Side-chain recognition between a minibinder and phage PZA protein p6

Target, histone-like protein p6 of Bacillus phage PZA: MAKMMQREITKTTVNVAKMVMVDGEVQVEQLPSETFVGNLSMEQAQWRMKRKYKGEPVQVVSVEPNTEVYELPVEKFLEVATVRVEKEDSEEQVAE

Starting minibinder, 89 residues: NINEEVRRLEQLVLFYRLLVPFFAQAIPNSIRFIRQTIRGEGGYSPEEIAEMFESLRRDKIILAEHIRELRRLRRELRRARREQRRENQ

Modelled complex:
Amino acid sequence: MAKMMQREITKTTVNVAKMVMVDGEVQVEQLPSETFVGNLSMEQAQWRMKRKYKGEPVQVVSVEPNTEVYELPVEKFLEVATVRVEKEDSEEQVAE
Amino acid sequence: NINEEVRRLEQLVLFYRLLVPFFAQAIPNSIRFIRQTIRGEGGYSPEEIAEMFESLRRDKIILAEHIRELRRLRRELRRARREQRRENQ
């Protein structure tokens, strides 16, 4: 039986709406949702949508964070992963 | 047809009367966000923070444009309603 590893990843779905006029009535139209990795606040989501829809009358309606557990075989992880080696900086400065 | 023109203008005025506060609501949120980033929340660079200030400035300009358009549409509606009354007497 292959060994499994787990990771928890939080993603935030951002729901956006726009004001429109339909047959003389003002309505709120849902725009396509967007999902971002991480736990976004309402304010962070609003900033990102403001940049995307610059100049349009849109507003973030809600942010929905969801945490999922991902599993994969350890062998598969080792196959695609790289070892992060931090460059060791010399703390000795050359006086010039 | 003046009746259709009045109806069109009434719809546009209604739309802008709701659009202005809808768009204006984002300004306090942007100000709150900028204050958070200045305090260091989120680790934004000075360049990103400057972009946020510029974006806020543009929002205020866009809001003013929406308000001017609302005022223009209201003037046109008053004119169209006067013409409508003359033709429907």

The site on the target spanned strands, loops and helix. The strands supplied the nonpolar M19, V20, M21, V26 and V58, together with Q59, and the loops supplied G24, K54, G55, E56 and P57. The helical part presented the indole ring of W47 among the polar side chains of E43, Q44, K50 and R51.

All structures and binding effects described here were predicted by computation, and none was measured. Each step applied one or more substitutions to the binder and was judged against the reference, the best design up to that point. The first reference was the starting design, which could not be placed reliably on the target.

Step 1. Against the target, the A26H+F33S variant was predicted to perform worse than the reference. Both substitutions lay in the binder's first helix, where one added an imidazole and the other traded a phenyl ring for a small hydroxyl-bearing side chain. Neither design had a dependable bound structure, so no contact could explain the loss. The pair was discarded.

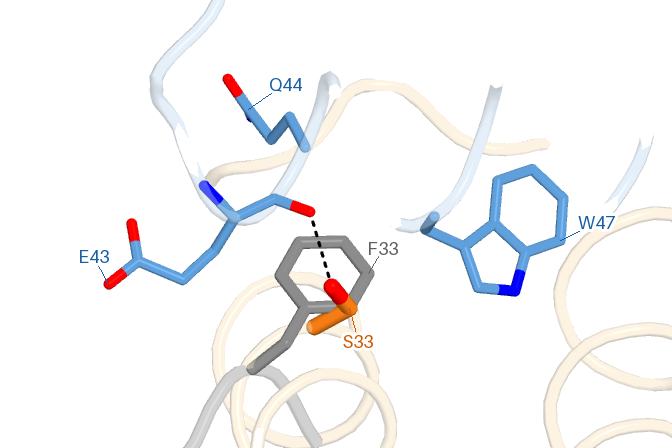
Binder substitution F33S, with the old side chain in gray, the new one in orange and target residues E43, Q44 and W47 in blue. Throughout, dashed lines are the polar contacts of just the one model drawn; the text follows the consensus of the predictions, so the two can differ.

Step 2. Against the reference, the M52S variant roughly tied on predicted affinity. Replacing a long nonpolar side chain in the second helix with a short polar one left the binding mode unresolved, and the starting design remained the reference.

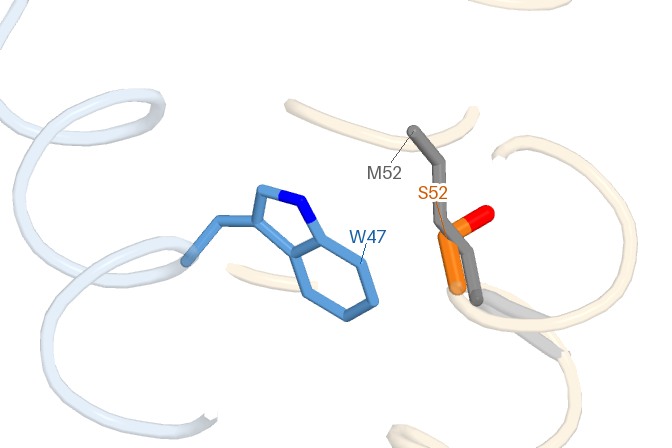
Binder substitution M52S, shown with target W47.

Step 3. For the E51I+R58Y variant, the modelled interface bound much as before. Two charged residues of the second helix gave way to a branched aliphatic and an aromatic side chain, but the binder still found no well-defined position on the target. Neither substitution was kept.

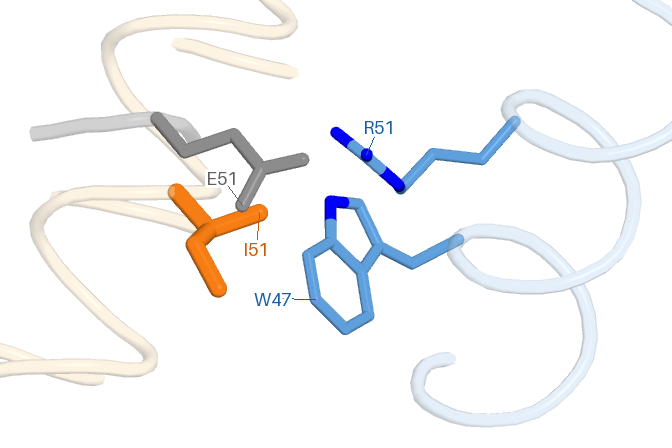
Binder substitution E51I, shown with target W47 and R51.

Step 4. With F15Y+Q25R, affinity for the target was expected to increase greatly. A defined complex emerged, in which binder Y15 in the first helix lay against target M19, V20, M21 and V26, while binder R25 made no lasting contact. A broad ring suits such a nonpolar patch, which made Y15 the more obvious contributor. However, phenylalanine had offered a ring too, and the substitutions were not tested apart, so the gain could be assigned only to the pair. The variant became the reference.

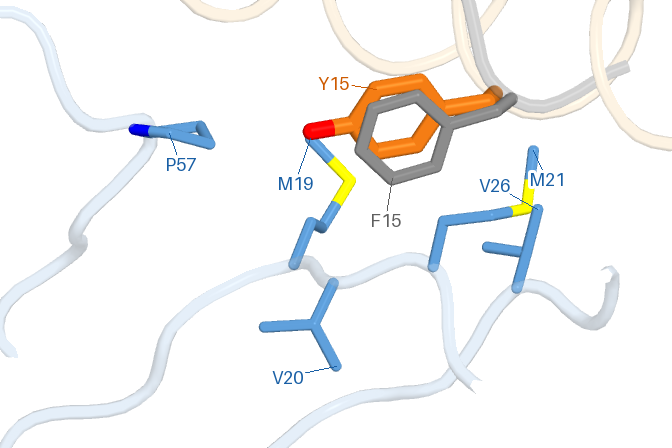
Binder substitution F15Y, shown with target M19, V20, M21, V26 and P57.

Step 5. F22H was, by prediction, an improvement. In the first helix, binder F22 had rested on target P57, V58 and Q59, whereas H22 retained only P57. Elsewhere, binder I62 came against target G55. The smaller, more polar ring may have fitted the edge of the target loop better and let the second helix settle, although its own contacts had narrowed. H22 was carried forward.

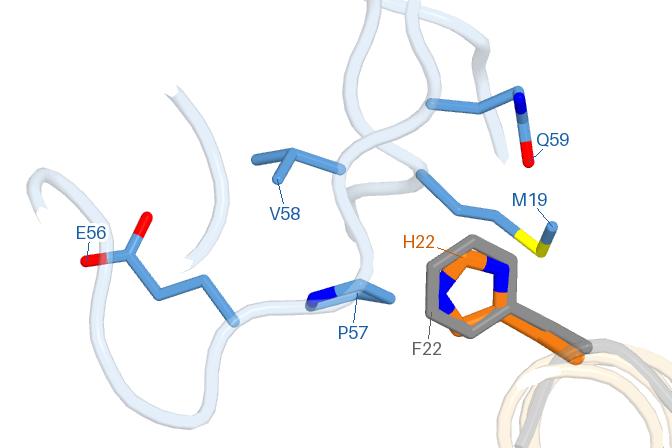
Binder substitution F22H, shown with target M19, E56, P57, V58 and Q59.

Step 6. Against the target, the M52T+D59Y variant was computed to perform far worse than the reference. In the second helix, binder M52 had lain against target W47, and binder D59 had formed a salt bridge with target K50. After the change, the binder could no longer be placed reliably. Shortening a nonpolar side chain while removing a complementary charge probably deprived this helix of its hold, though the share of each was unknown. The pair was rejected.

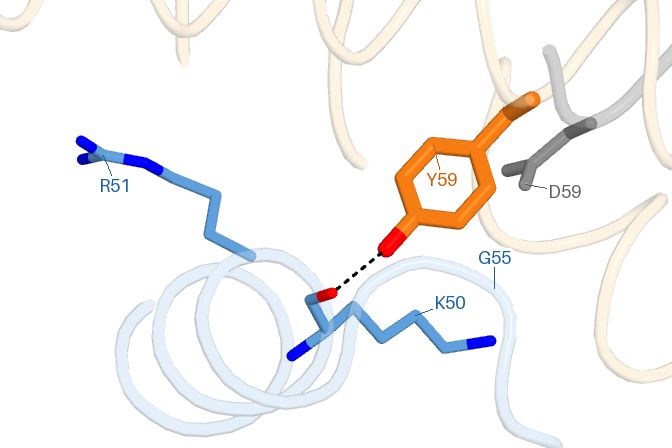
Binder substitution D59Y, shown with target K50, R51 and G55.

Step 7. For the M52Q variant, the modelled interface bound worse. Glutamine still reached target W47, but its amide was perhaps a poorer partner for the indole than the thioether of methionine. Contacts also shifted at a distance. Binder Q11 lost a hydrogen bond to the backbone of target V26, binder Y15 and L18 left target M19, and binder R58 approached the like charge of target K54. New contacts from binder L18 to target V26 and from binder F23 to target G55 apparently did not compensate, and the reference stood.

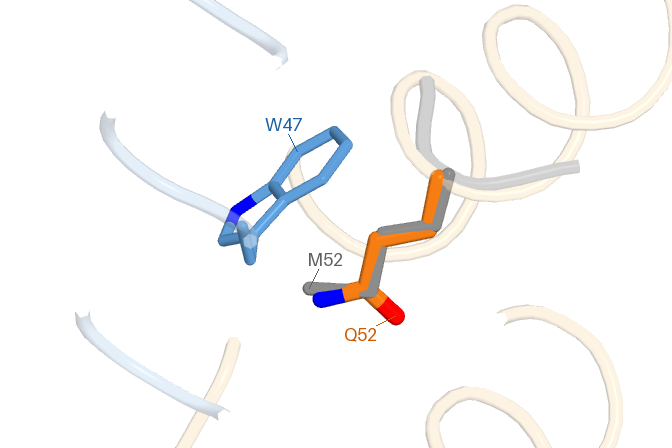
Binder substitution M52Q, shown with target W47.

Step 8. Against the reference, the Q11G+Q36K+M52Q variant won narrowly on predicted affinity. Binder Q11 had touched target G24 and E25 and hydrogen-bonded to the V26 backbone, whereas G11 only grazed target M21 and G24. Farther along the first helix, K36 formed a salt bridge with target E43 where Q36 had had no regular partner. Binder Q52 stayed on target W47, and binder Y15 gained a hydrogen bond to the backbone of target M19. Since M52Q alone had been unfavorable, the first-helix substitutions presumably offset it, plausibly through the new charge pair. All three entered the reference.

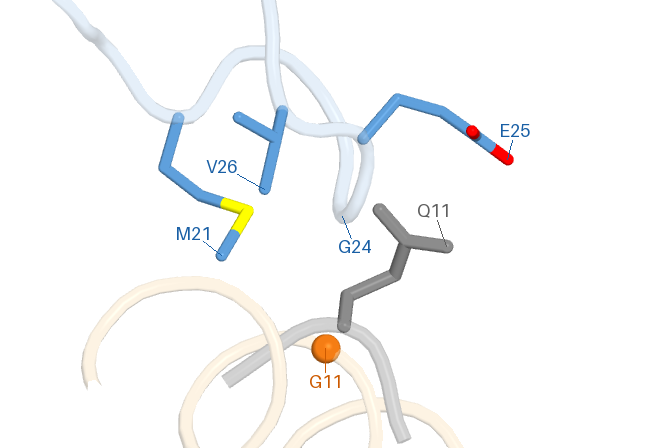
Binder substitution Q11G, shown with target M21, G24, E25 and V26.

Step 9. With P21A+T37S, affinity was expected to increase. Neither first-helix position held a persistent contact with the target, before or after. Yet binder L12 and L18 now met target M21 and M19, respectively, while binder Y15 lost its backbone hydrogen bond and binder F23 left target G55 and E56. Proline interrupts helical hydrogen bonding and alanine favors it, so a more regular helix may have presented the leucines better. The part played by T37S was not separated, and both substitutions were retained.

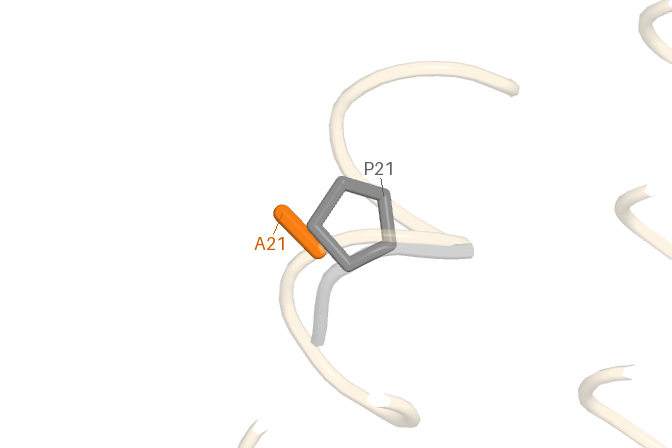
Binder substitution P21A, with no target residue near enough to be drawn.

Step 10. Y15I+L19W was predicted to be about neutral. Binder I15 covered the same target residues as tyrosine had: M19, V20, M21 and V26. One helical turn away, W19 kept the leucine's contact with target P57 and added a hydrogen bond to the backbone of target M19, which binder H22 no longer touched. Binder S45 and E48 also met the target's terminal E96, the latter bringing like charges together. The nonpolar patch thus seemed to accept an aliphatic side chain, at least alongside W19. The reference was unchanged.

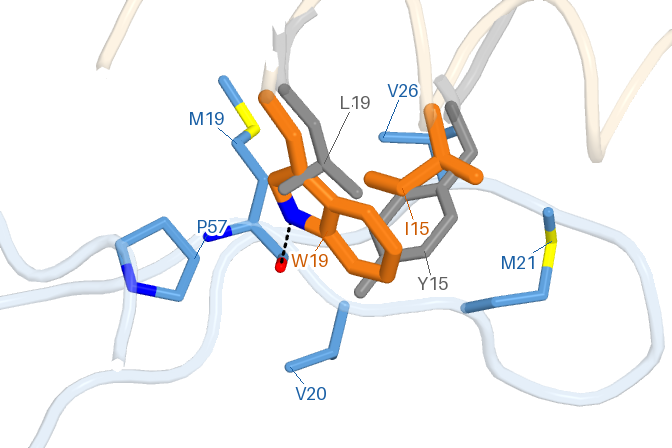
Binder substitutions Y15I+L19W, shown with target M19, V20, M21, V26 and P57.

Step 11. Against the target, the Y15M+Q52M variant was computed to perform on par with the reference. Binder M15 occupied the same nonpolar patch, and the restored M52 lay on target W47 as glutamine had. Binder E51 gained contact with target R51, while binder L12 and H22 lost target M21 and M19, respectively. Hydrophobic coverage again appeared to matter more than a ring at position 15, and methionine at 52 showed no net advantage in this combination. The variant was not adopted.

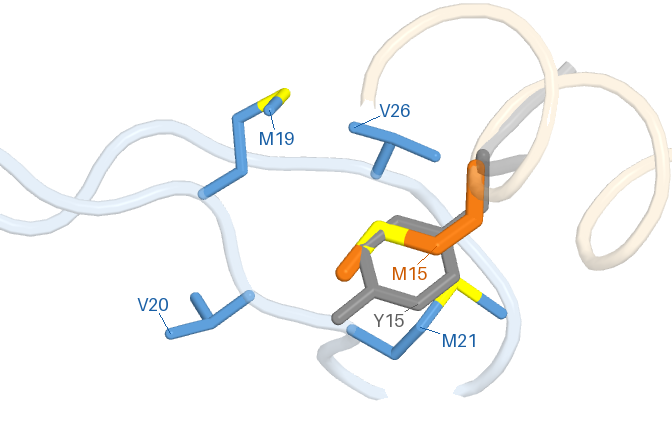
Binder substitution Y15M, shown with target M19, V20, M21 and V26.

Step 12. For the F33S+R58E variant, the modelled interface bound far worse. Binder F33 had spread across target E43, Q44 and W47. Serine offered only a hydrogen bond to E43, and the salt bridge from binder K36 to that residue disappeared. Binder E58 did form a salt bridge with target K54, an apparently favorable pairing that failed to rescue the variant. Loss of the phenyl ring was the likelier cause, in keeping with step 1, although F33S was never tested alone. Both substitutions were dropped.

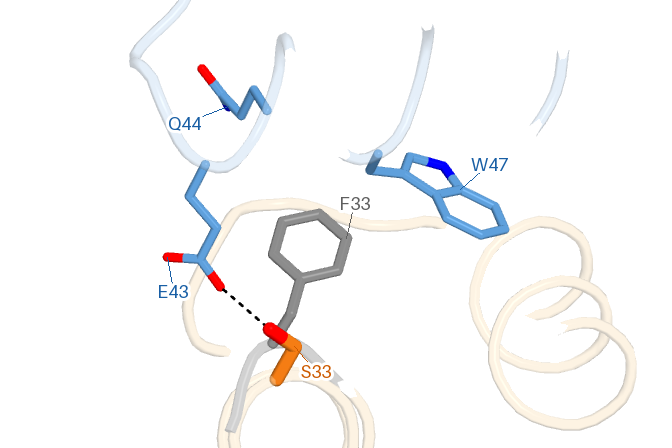
Binder substitution F33S, shown with target E43, Q44 and W47.

Step 13. Against the reference, the L14I+R58Y variant was about level on predicted affinity. Binder L14 had lain against target V26, which the β-branched I14 merely brushed, and Y58 took over the arginine's contact with target K54. Binder F23 replaced I62 against target G55, and binder L12 lost target M21. Removing a positive charge beside a lysine brought no net benefit, either because both effects were small or because they cancelled. The reference was retained.

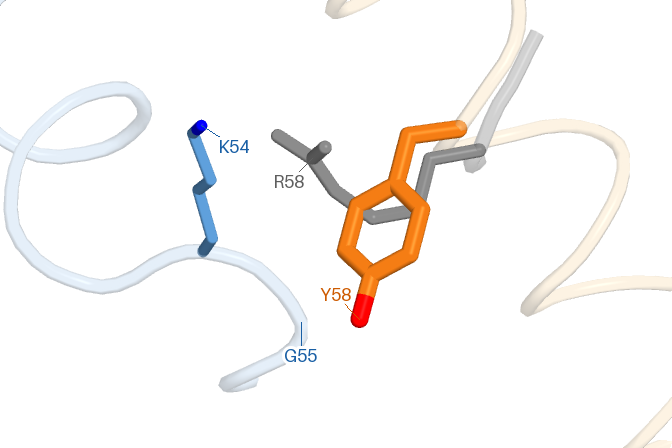
Binder substitution R58Y, shown with target K54 and G55.

Step 14. With Q52M+S55N, affinity was expected to stay about the same. In the second helix, M52 preserved the contact with target W47. Binder S55 had also rested on that ring, whereas N55 only skimmed it and target K50, R51 and K54. Binder E48 and E51 gained contacts with target W47 and R51, respectively, but the losses included the hydrogen bond from binder S30 to target K50. These exchanges seemed to balance, and the pair was set aside.

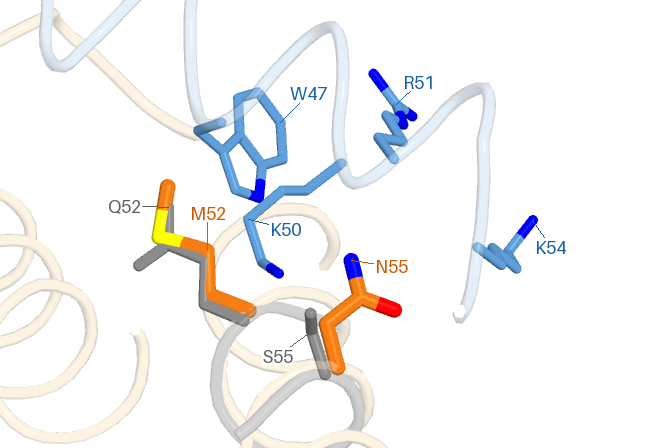
Binder substitutions Q52M+S55N, shown with target W47, K50, R51 and K54.

Step 15. H22L was, by prediction, a slight setback. Binder H22 had by now spanned target M19 and P57, and leucine reached only P57. Binder L19 moved onto target M19, but binder L12 lost target M21 and binder S30 lost its hydrogen bond to target K50. Together with step 5, this suggested that a compact polar ring suited the position better than a purely hydrophobic side chain. Histidine was kept.

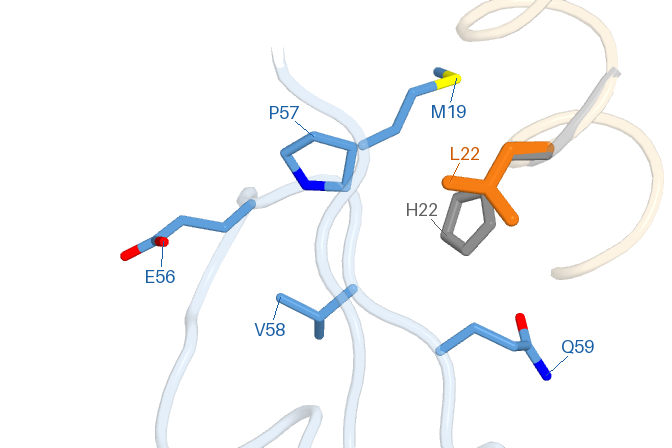
Binder substitution H22L, shown with target M19, E56, P57, V58 and Q59.

Step 16. Against the target, the D59W variant was predicted to perform worse than the reference. Tryptophan lay against target K50 but could not replace the aspartate's salt bridge. That lysine also exchanged a hydrogen bond with binder S30 for one with binder H22, and binder F23 slid from target P57 to G55 and E56. As step 6 had hinted, K50 seemed better served by an opposite charge than by aromatic bulk. D59 was retained.

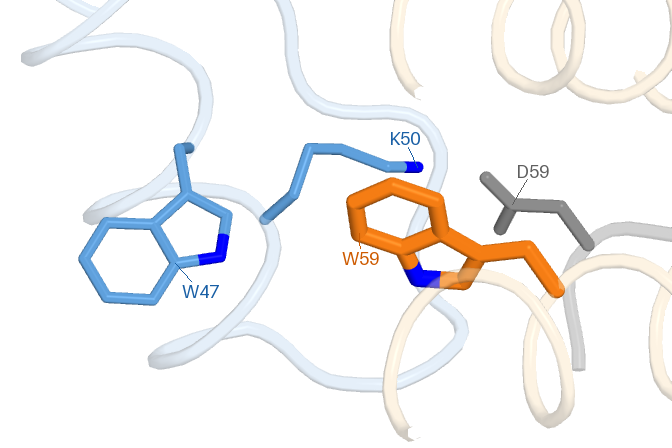
Binder substitution D59W, shown with target W47 and K50.

The best design was therefore the reference established in step 9, which carried Q11G+F15Y+P21A+F22H+Q25R+Q36K+T37S+M52Q. It was predicted to bind far better than the starting design, through a confidently modelled interface.

Final minibinder: NINEEVRRLEGLVLYYRLLVAHFARAIPNSIRFIRKSIRGEGGYSPEEIAEQFESLRRDKIILAEHIRELRRLRRELRRARREQRRENQ

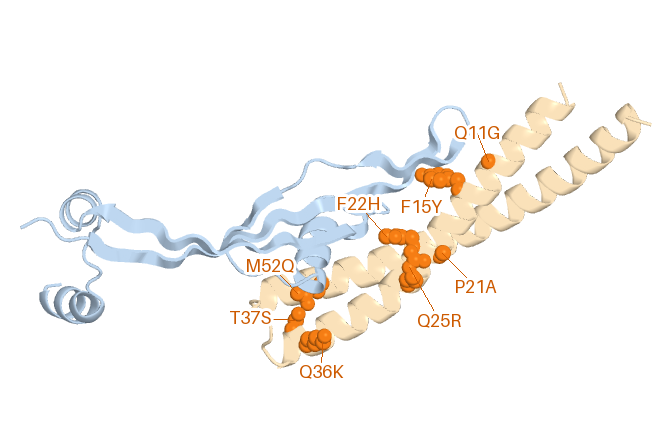
The whole final complex, with the target in pale blue, the binder in pale orange and the side chains that differ from the start as orange spheres.

On the target's strands and loops, the predictions favored a largely nonpolar face from the binder's first helix. Position 15 called for a sizable hydrophobic side chain over target M19, V20, M21 and V26, supported by binder L12, L14 and L18. Tyrosine served there, and isoleucine and methionine matched it in the combinations tried. Binder L19, H22 and F23 gathered around target P57, with histidine preferred at 22 over phenylalanine and, slightly, over leucine. Removing the proline at binder position 21, together with T37S, was also favored despite the lack of direct contact.

On the target's helical part, the predictions favored enclosing W47 with binder F33, Y44, E51, S55 and a long side chain at 52, either glutamine or methionine. Complementary charges bordered this cluster, with binder K36, E51 and D59 opposite target E43, R51 and K50, respectively. The changes to avoid were an aromatic residue in place of the aspartate at 59 and, on the evidence of paired substitutions, serine in place of the ring at 33. New hydrogen bonds or salt bridges elsewhere did not recover the predicted affinity lost in those variants.